# Swap by swap: a minibinder for ubiquitinyl hydrolase 1

The target is ubiquitinyl hydrolase 1 from Strongyloidea, possibly a single domain of it.

Target sequence: MVVWFDGRLPVERIRFENLSAVIVNVPTCNYIPLWKGRHWYTILRQETGRFFNLDSKLNQPEEITDIVQYCRNLLSRTQDANQLFLVGKGDPSSFLHPE

Starting binder sequence: NNSVANMLAALIIGVAPVAADEGKAEVQLGNNVIELLKDPDDPKVIKIRVRKLSDKDKELAKELKEALKDPDFRKHLKKNHKFAGLKFEIIPSQ

Structure prediction before any mutation:
Amino acid sequence: MVVWFDGRLPVERIRFENLSAVIVNVPTCNYIPLWKGRHWYTILRQETGRFFNLDSKLNQPEEITDIVQYCRNLLSRTQDANQLFLVGKGDPSSFLHPE
Amino acid sequence: NNSVANMLAALIIGVAPVAADEGKAEVQLGNNVIELLKDPDDPKVIKIRVRKLSDKDKELAKELKEALKDPDFRKHLKKNHKFAGLKFEIIPSQ
């Protein structure tokens, strides 16, 4: 299942332990207008619970040791309109903490 | 176009492990559903099928073919052992 995350919510609402991946949308270049260039990449959660950035711009996958802070930093740049999509098994209601 | 192919490549990479573990995964994109289906005869094959909800959505299968040919997508498959040996086949809609 794939669910858009409302970036106005705190990242702490995400149950990262229940995800298989996080799909990310960012500007292609920091200097290009948003509507002209978007770049999509995937952060994959391994069986060990470690997250790896599979962005094709990287020469090789890179571990993200603090997924909460990584996602918080992305969403804090509101001008970039960064988007997160949560991927996991089972019911999407399990991707977020209850509120 | 490279933006759509890049988006689809990221979706396939993120969703394929779910399909491999559960036999099937679906993503809805507007009036289309993209289905990833584990091949029952070959565990290394994941089939991709577009299921149209409306005749107005005609080009997604073409964009999926471009996504599978994208050098960046193939770089992901080559560099991540979770995808080692996996093949993706686009199959006709029913």
């Amino acid at each position: 299942m794939v669910v858009w995350f409302d970036g106005r919510l705190p990242v702490e609402r995400i149950r990262f332990e229940n995800l298989s991946a996080v799909i990310v949308n960012v500007p292609t270049c920091n200097y290009i207008p948003l509507w002209k260039g978007r770049h999509w990449y995937t952060i994959l959660r391994q069986e060990t619970g470690r997250f790896f950035n599979l962005d094709s711009k990287l020469n090789q996958p890179e571990e993200i040791t603090d997924i909460v802070q990584y996602c918080r930093n992305l969403l804090s740049r509101t001008q970039d309109a960064n988007q997160l999509f949560l991927v996991g098994k089972g019911d999407p209601s399990s991707f977020l903490h209850p509120e | 176009n490279n933006s759509v192919a890049n988006m689809l490549a990221a979706l396939i990479i993120g969703v394929a492990p779910v399909a491999a573990d559960e036999g099937k995964a679906e993503v809805q994109l507007g009036n289309n559903v993209i289905e990833l289906l584990k091949d029952p005869d070959d565990p290394k094959v994941i089939k991709i099928r577009v299921r149209k909800l409306s005749d107005k959505d005609k080009e997604l299968a073409k964009e999926l073919k471009e996504a599978l040919k994208d050098p960046d997508f193939r770089k992901h498959l080559k560099k991540n052992h979770k995808f080692a040996g996996l093949k993706f086949e686009i199959i006709p809609s029913q």

All structures and binding outcomes described here were predicted by computer, and none was measured.

## Round 1: P17L

P17L was predicted to weaken binding greatly. The binder's P17, in helix 1, had only grazed target L44, and the variant could not be placed with confidence. Proline can bend a helix, so leucine may have changed the shape presented to the target. The starting design remained the current lead.

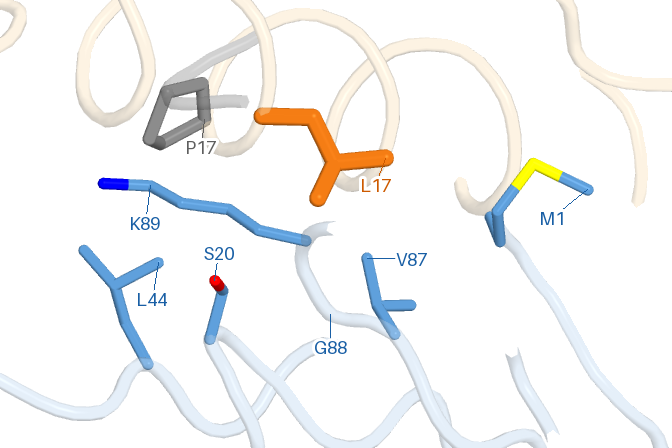
P17L laid onto the earlier pose near target L44, V87 and K89, with the old side chain gray, the new one orange and target residues blue. The close-ups each come from a single predicted structure, whose polar contacts are dashed; a bond that most other predictions lack is treated as absent in the text.

## Round 2: I13Y

The I13Y variant was predicted to bind more weakly and was dropped. I13, in binder helix 1, had rested against T42 on a target strand, whereas the tyrosine variant had no reliable pose. A long aromatic side chain may not fit where compact isoleucine did.

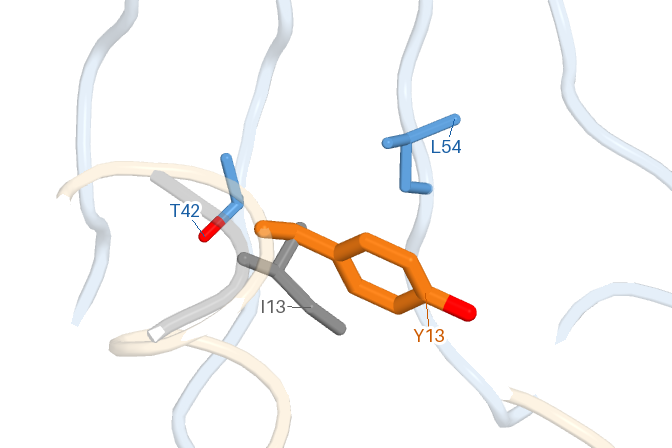
I13Y with target T42 and L54.

## Round 3: K82R

K82R was predicted to be strongly deleterious and was not kept. In binder helix 3, K82 had brushed target L44, R45 and Q46; with arginine, the binding position became uncertain. Both side chains are positive, and such light contacts did not explain so large an effect.

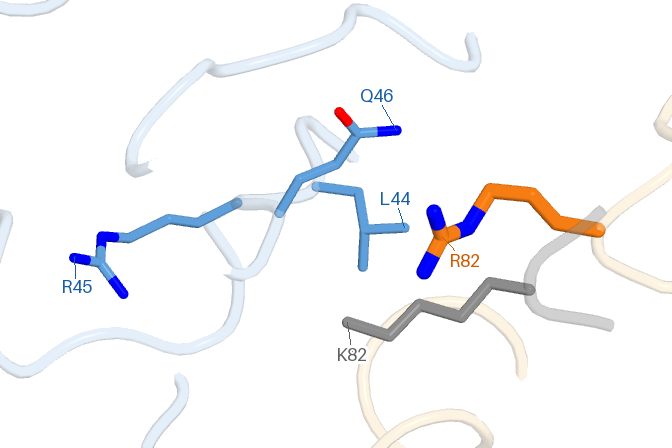
K82R beside target L44, R45 and Q46.

## Round 4: E22N and K75Y

Together, E22N and K75Y were predicted to weaken binding sharply, so the current lead stood. E22 in binder helix 1 had lain against target K89, while K75 in helix 3 had skimmed the target loop at S56, L58 and N59. No dependable pose emerged. Each swap removed a charge, but their effects could not be separated.

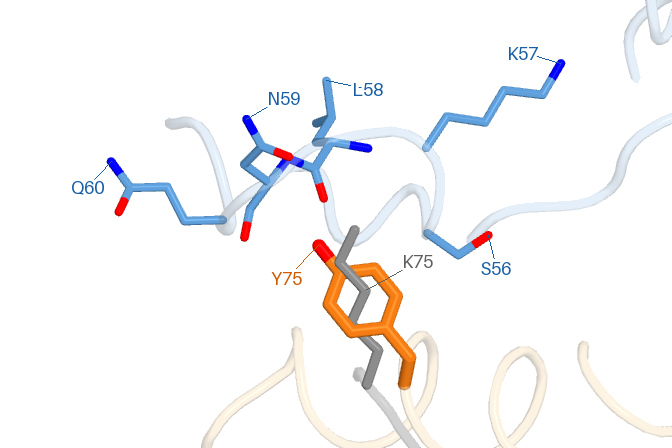
K75Y overlaid on the earlier pose, near target S56, L58 and N59.

## Round 5: G30K

G30K was predicted to strengthen binding and became the current lead. Neither glycine nor lysine made lasting target contact from this binder loop. Elsewhere, binder K79 gained a hydrogen bond to the backbone of target L58. The benefit was presumably indirect, perhaps through a less flexible loop.

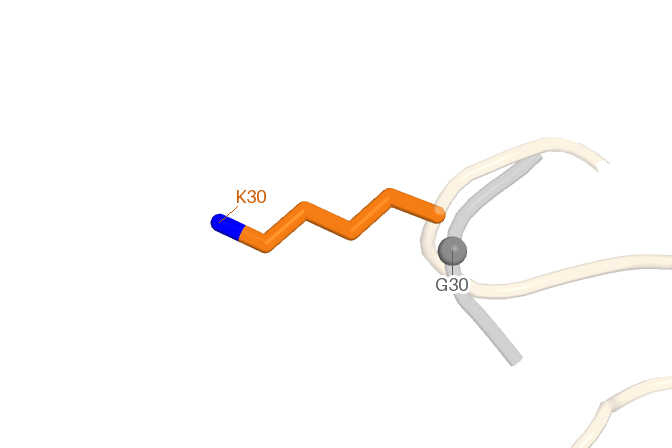
G30K with the old binder laid onto the new pose and no target residue close enough to draw.

## Round 6: L11E

With L11E, the binder was predicted to bind far more weakly, and the swap was discarded. L11 in helix 1 had made only glancing contact with target I23, and the variant's pose was uncertain. A charged carboxylate may be costly beside that hydrophobic side chain, or may disturb the binder's own packing.

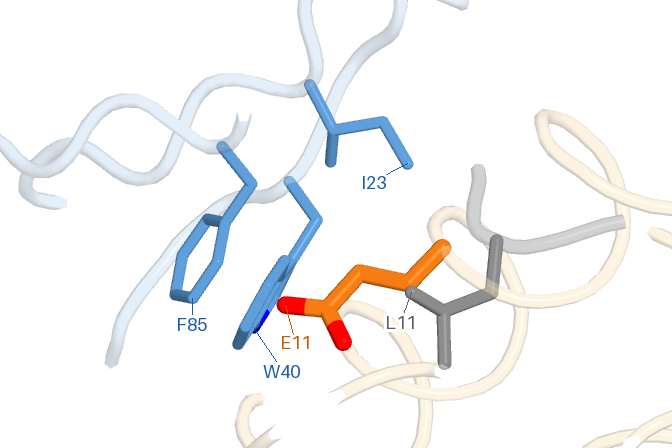
L11E placed on the earlier pose, with target I23, W40 and F85.

## Round 7: V15A

V15A was predicted to be highly deleterious and was set aside. From binder helix 1, V15 had nestled against V2 and V87 on the target's strands. The alanine variant gave no trustworthy pose. Trimming the side chain may have left a gap at the interface or within the binder.

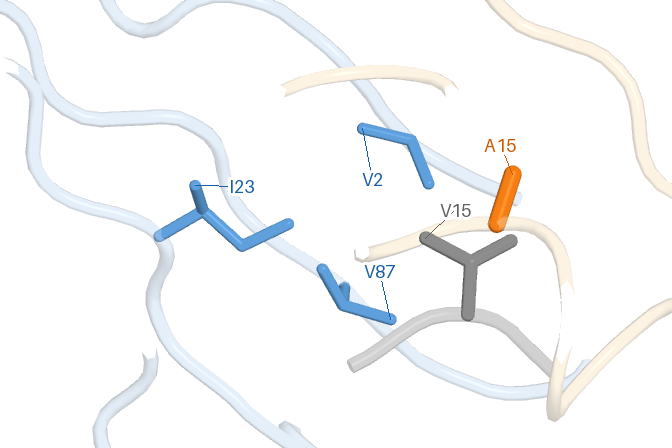
V15A near target V2, I23 and V87.

## Round 8: L11A and E22A

The pair L11A and E22A was predicted to weaken binding severely, leaving the current lead unchanged. In binder helix 1, L11 had grazed target I23, while E22 had touched K89 and hydrogen-bonded to the G90 backbone. The variant could not be positioned reliably. Round 6 made the loss of leucine a plausible cause, but neither alanine was tested alone.

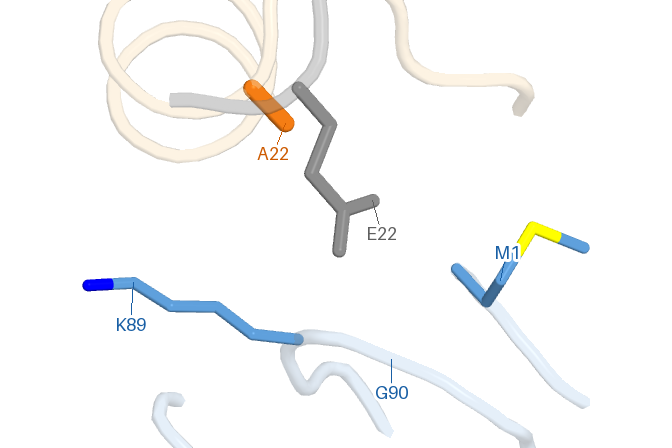
E22A superimposed on the earlier pose, near target K89 and G90.

## Round 9: Q28K and H81F

Carrying Q28K and H81F, the binder was predicted to bind much more tightly and became the current lead. Neither position 28 in strand 1 nor position 81 in helix 3 held a steady target contact, before or after.

The interface shifted nonetheless. Binder F83 gained packing against target F52, L54 and P61, a hydrophobic patch well suited to an aromatic ring. Binder I13 lost target L44, and V15 lost V2 and V87, so those contacts were dispensable here. The swaps may have repositioned helix 3, though neither could be credited alone.

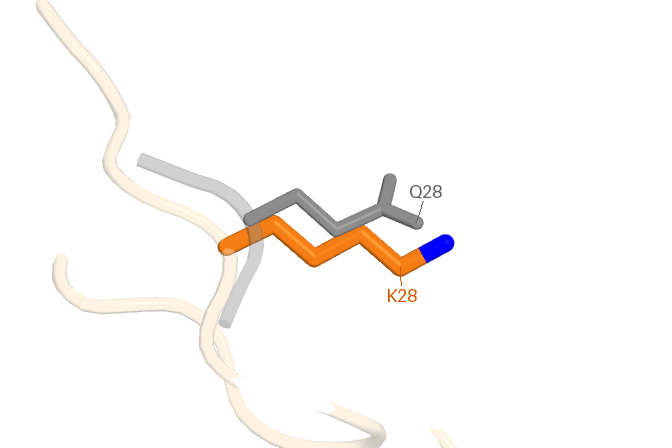
Q28K with the old binder overlaid on the new pose and no target residue within drawing range.

## Round 10: A10Y and F83N

A10Y with F83N was predicted to be very deleterious, and neither was retained. A10 in binder helix 1 had sat against target W40 and Y41, its backbone hydrogen-bonded to T42. F83 in helix 3 had contacted target L44, Q46, F52, L54 and P61. The variant's placement was unreliable. Tyrosine could have crowded a close approach, asparagine could have left the hydrophobic patch uncovered, or both.

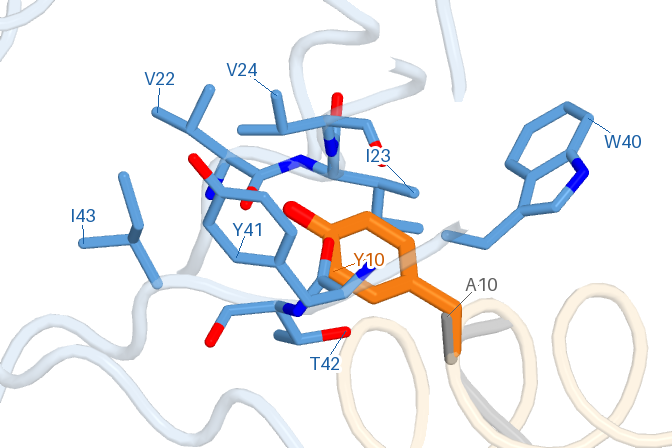
A10Y laid onto the earlier pose, with target W40, Y41 and T42.

## Round 11: N6M

N6M was predicted to weaken binding and was not adopted. N6 in binder helix 1 had packed against target W40 and hydrogen-bonded to its backbone. Methionine only brushed W40 and S56, and binder E22 lost its hydrogen bond to the target G90 backbone. The flexible side chain apparently supplied neither a polar anchor nor close packing in its place.

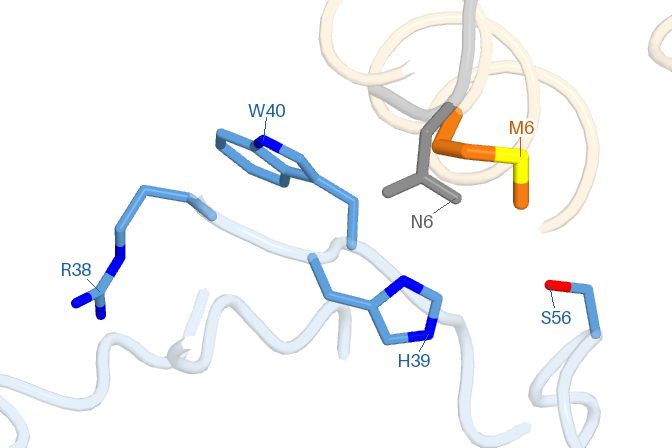
N6M among target R38, H39, W40 and S56.

## Round 12: I13V and E22Q

Combining I13V and E22Q in helix 1 was predicted to be neutral, so the current lead stayed. Valine kept isoleucine's contact with target T42, as might be expected of a similar branched side chain. Glutamine traded glutamate's K89 packing and G90 backbone bond for a hydrogen bond to the target K89 backbone, while binder V18 lost target G88. A negative charge at position 22 seemed unnecessary in this combination.

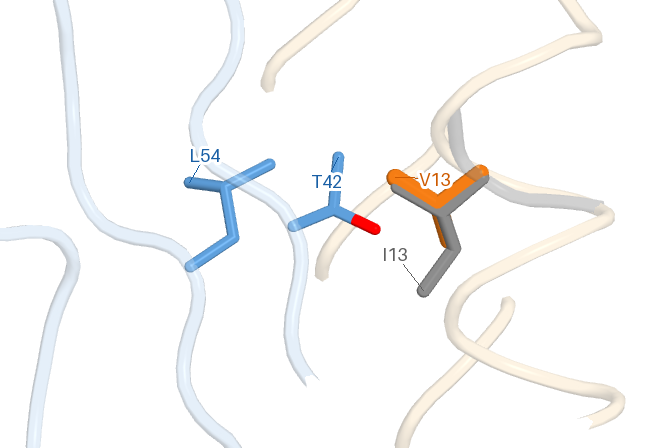
I13V with target T42 and L54.

## Round 13: F83W

F83W was predicted to leave binding about the same and was not carried forward. From binder helix 3, tryptophan met the same target residues as phenylalanine: L44, Q46, F52, L54 and P61. The patch seemed to accept a larger ring without rewarding it.

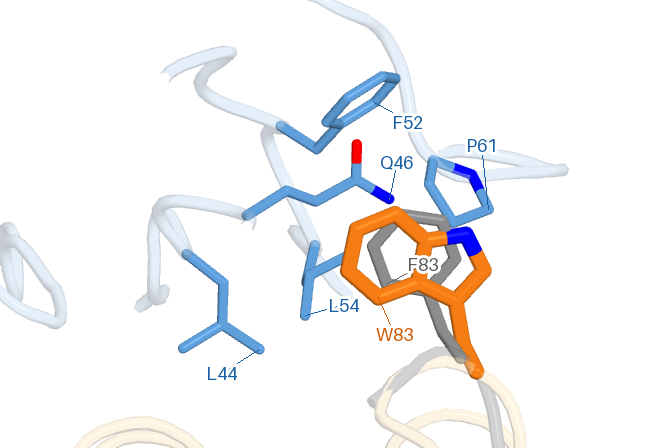
F83W amid target L44, Q46, F52, L54 and P61.

## Round 14: N80S

N80S was predicted to be beneficial and gave a new current lead. N80 in binder helix 3 had pressed against target L54, which serine only grazed, and binder I13 regained contact with target L44. Shrinking a polar side chain beside a leucine may have let the surrounding surfaces settle together.

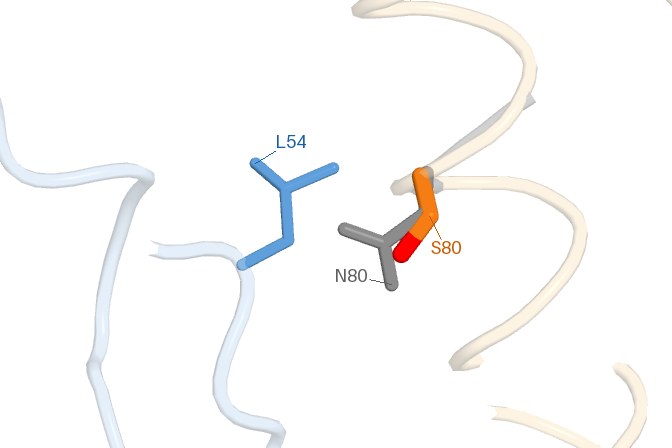
N80S next to target L54.

## Round 15: E22M and A84W

E22M with A84W was predicted to have little effect on binding, and the pair was not kept. Methionine in binder helix 1 preserved the packing against target K89. In helix 3, alanine had just reached target L44, whereas tryptophan spread across L44, R45, Q46 and F52. However, binder N6 lost its hydrogen bond to target H39, V18 lost G88, and F83 lost Q46. Gains and losses may have cancelled.

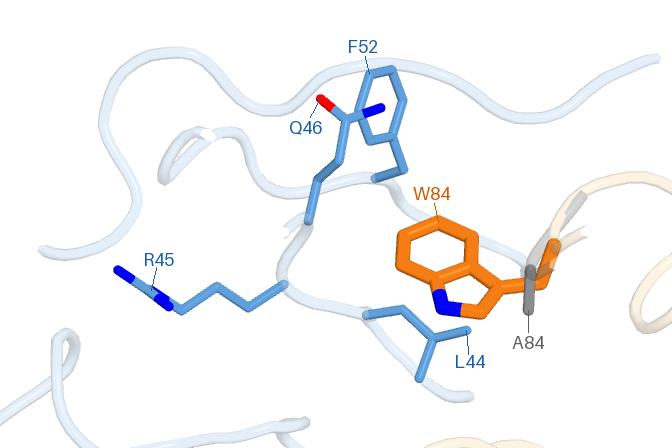
A84W with target L44, R45, Q46 and F52.

## Round 16: S3P and F83K

The S3P and F83K variant was predicted to bind more weakly and was dropped. S3 in binder helix 1 had skimmed target R38 and W40, while proline made no lasting contact. Lysine in helix 3 still lay against target F52, L54 and P61, but a backbone hydrogen bond replaced the packing on Q46. Binder A84 gained target L44, I13 lost it, and V18 lost target K89. Lysine's hydrocarbon stem may be a poor substitute for a ring, although the proline could also have been responsible.

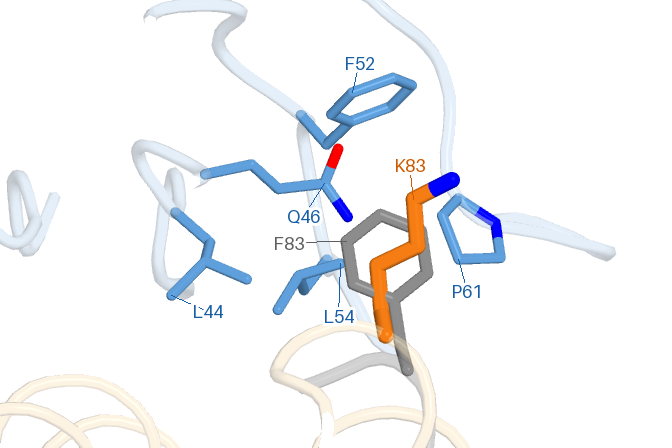
F83K near target Q46, F52, L54 and P61.

## Round 17: N6Y

N6Y was predicted to be neutral, and the current lead was retained. In binder helix 1, asparagine had packed on target W40 and hydrogen-bonded to H39 and the W40 backbone. Tyrosine lost those bonds but lay against both residues, and binder S3 gained a hydrogen bond to the target R38 backbone. Unlike methionine in round 11, the ring may have packed well enough to compensate.

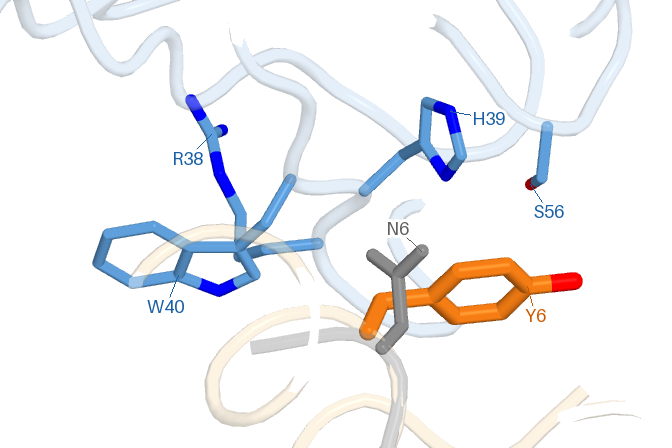
N6Y among target R38, H39, W40 and S56.

## Round 18: H76E

With H76E, predicted binding was essentially unchanged, and the swap was left out. Both histidine and glutamate in binder helix 3 rested against target S56, suggesting that this loop contact tolerated different polar groups. Binder I13 lost target L44, F83 lost Q46, and K79 lost its hydrogen bond to the N59 backbone, all without a clear net cost.

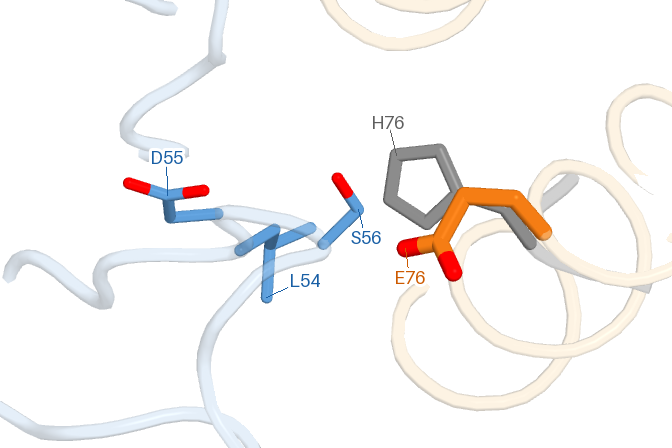
H76E beside target L54, D55 and S56.

## Round 19: A84V

A84V was predicted neither to strengthen nor to weaken binding appreciably, and it was not kept. Like alanine, valine in binder helix 3 only grazed target L44, so the added bulk found little to pack against. Binder V18 lost its contact with target G88.

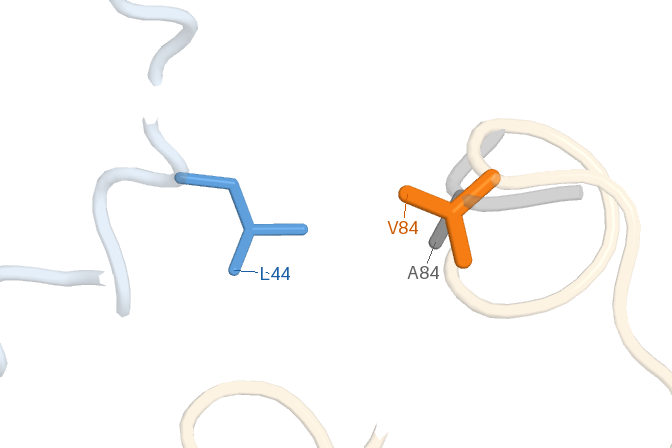
A84V near target L44.

## The final design

The best design was the one from round 14, carrying Q28K, G30K, N80S and H81F. It was predicted to bind much more tightly than the starting binder, with a confidently modelled interface.

Final binder sequence: NNSVANMLAALIIGVAPVAADEGKAEVKLKNNVIELLKDPDDPKVIKIRVRKLSDKDKELAKELKEALKDPDFRKHLKKSFKFAGLKFEIIPSQ

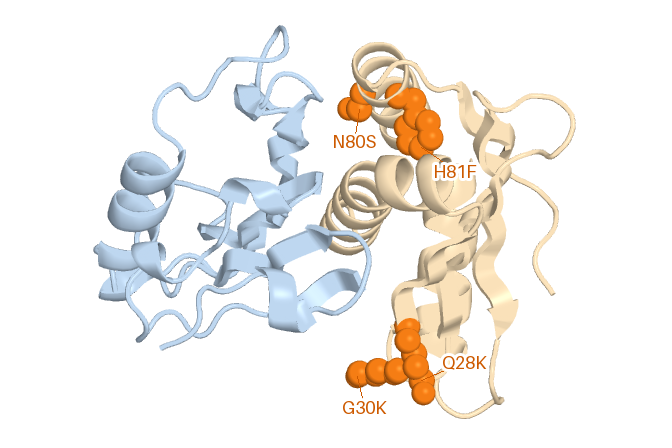
The whole final complex, with the target pale blue, the binder pale orange and side chains that differ from the start as orange spheres.

## What this target wants from a binder

Along binder helix 1, the predictions favored close packing on the target's strands. M7 and a small A10 met target W40, with A10 also reaching Y41 and T42. Position 6 accepted hydrogen-bonding asparagine or aromatic tyrosine, while position 13 suited a compact, branched side chain against T42. Farther along, binder V18 packed on target G88 and K89, and D21 formed a salt bridge with K89, though neither was varied. Position 22 tolerated glutamine or methionine in paired swaps.

On helix 3, the predictions favored an aromatic ring at position 83 against target F52, L54 and P61, with a small serine at position 80. Binder H76 and K79 met the target loop at S56 and N59. Extra bulk at position 84 brought no evident gain.

The single swaps to avoid, by these predictions, were N6M, L11E, I13Y, V15A, P17L and K82R. A10Y and the polar replacements of F83 were suspect, but appeared only in pairs. Every retained swap lay where the new side chain made little or no target contact, which suggests that this target rewards a binder whose supporting residues hold its contact helices in place.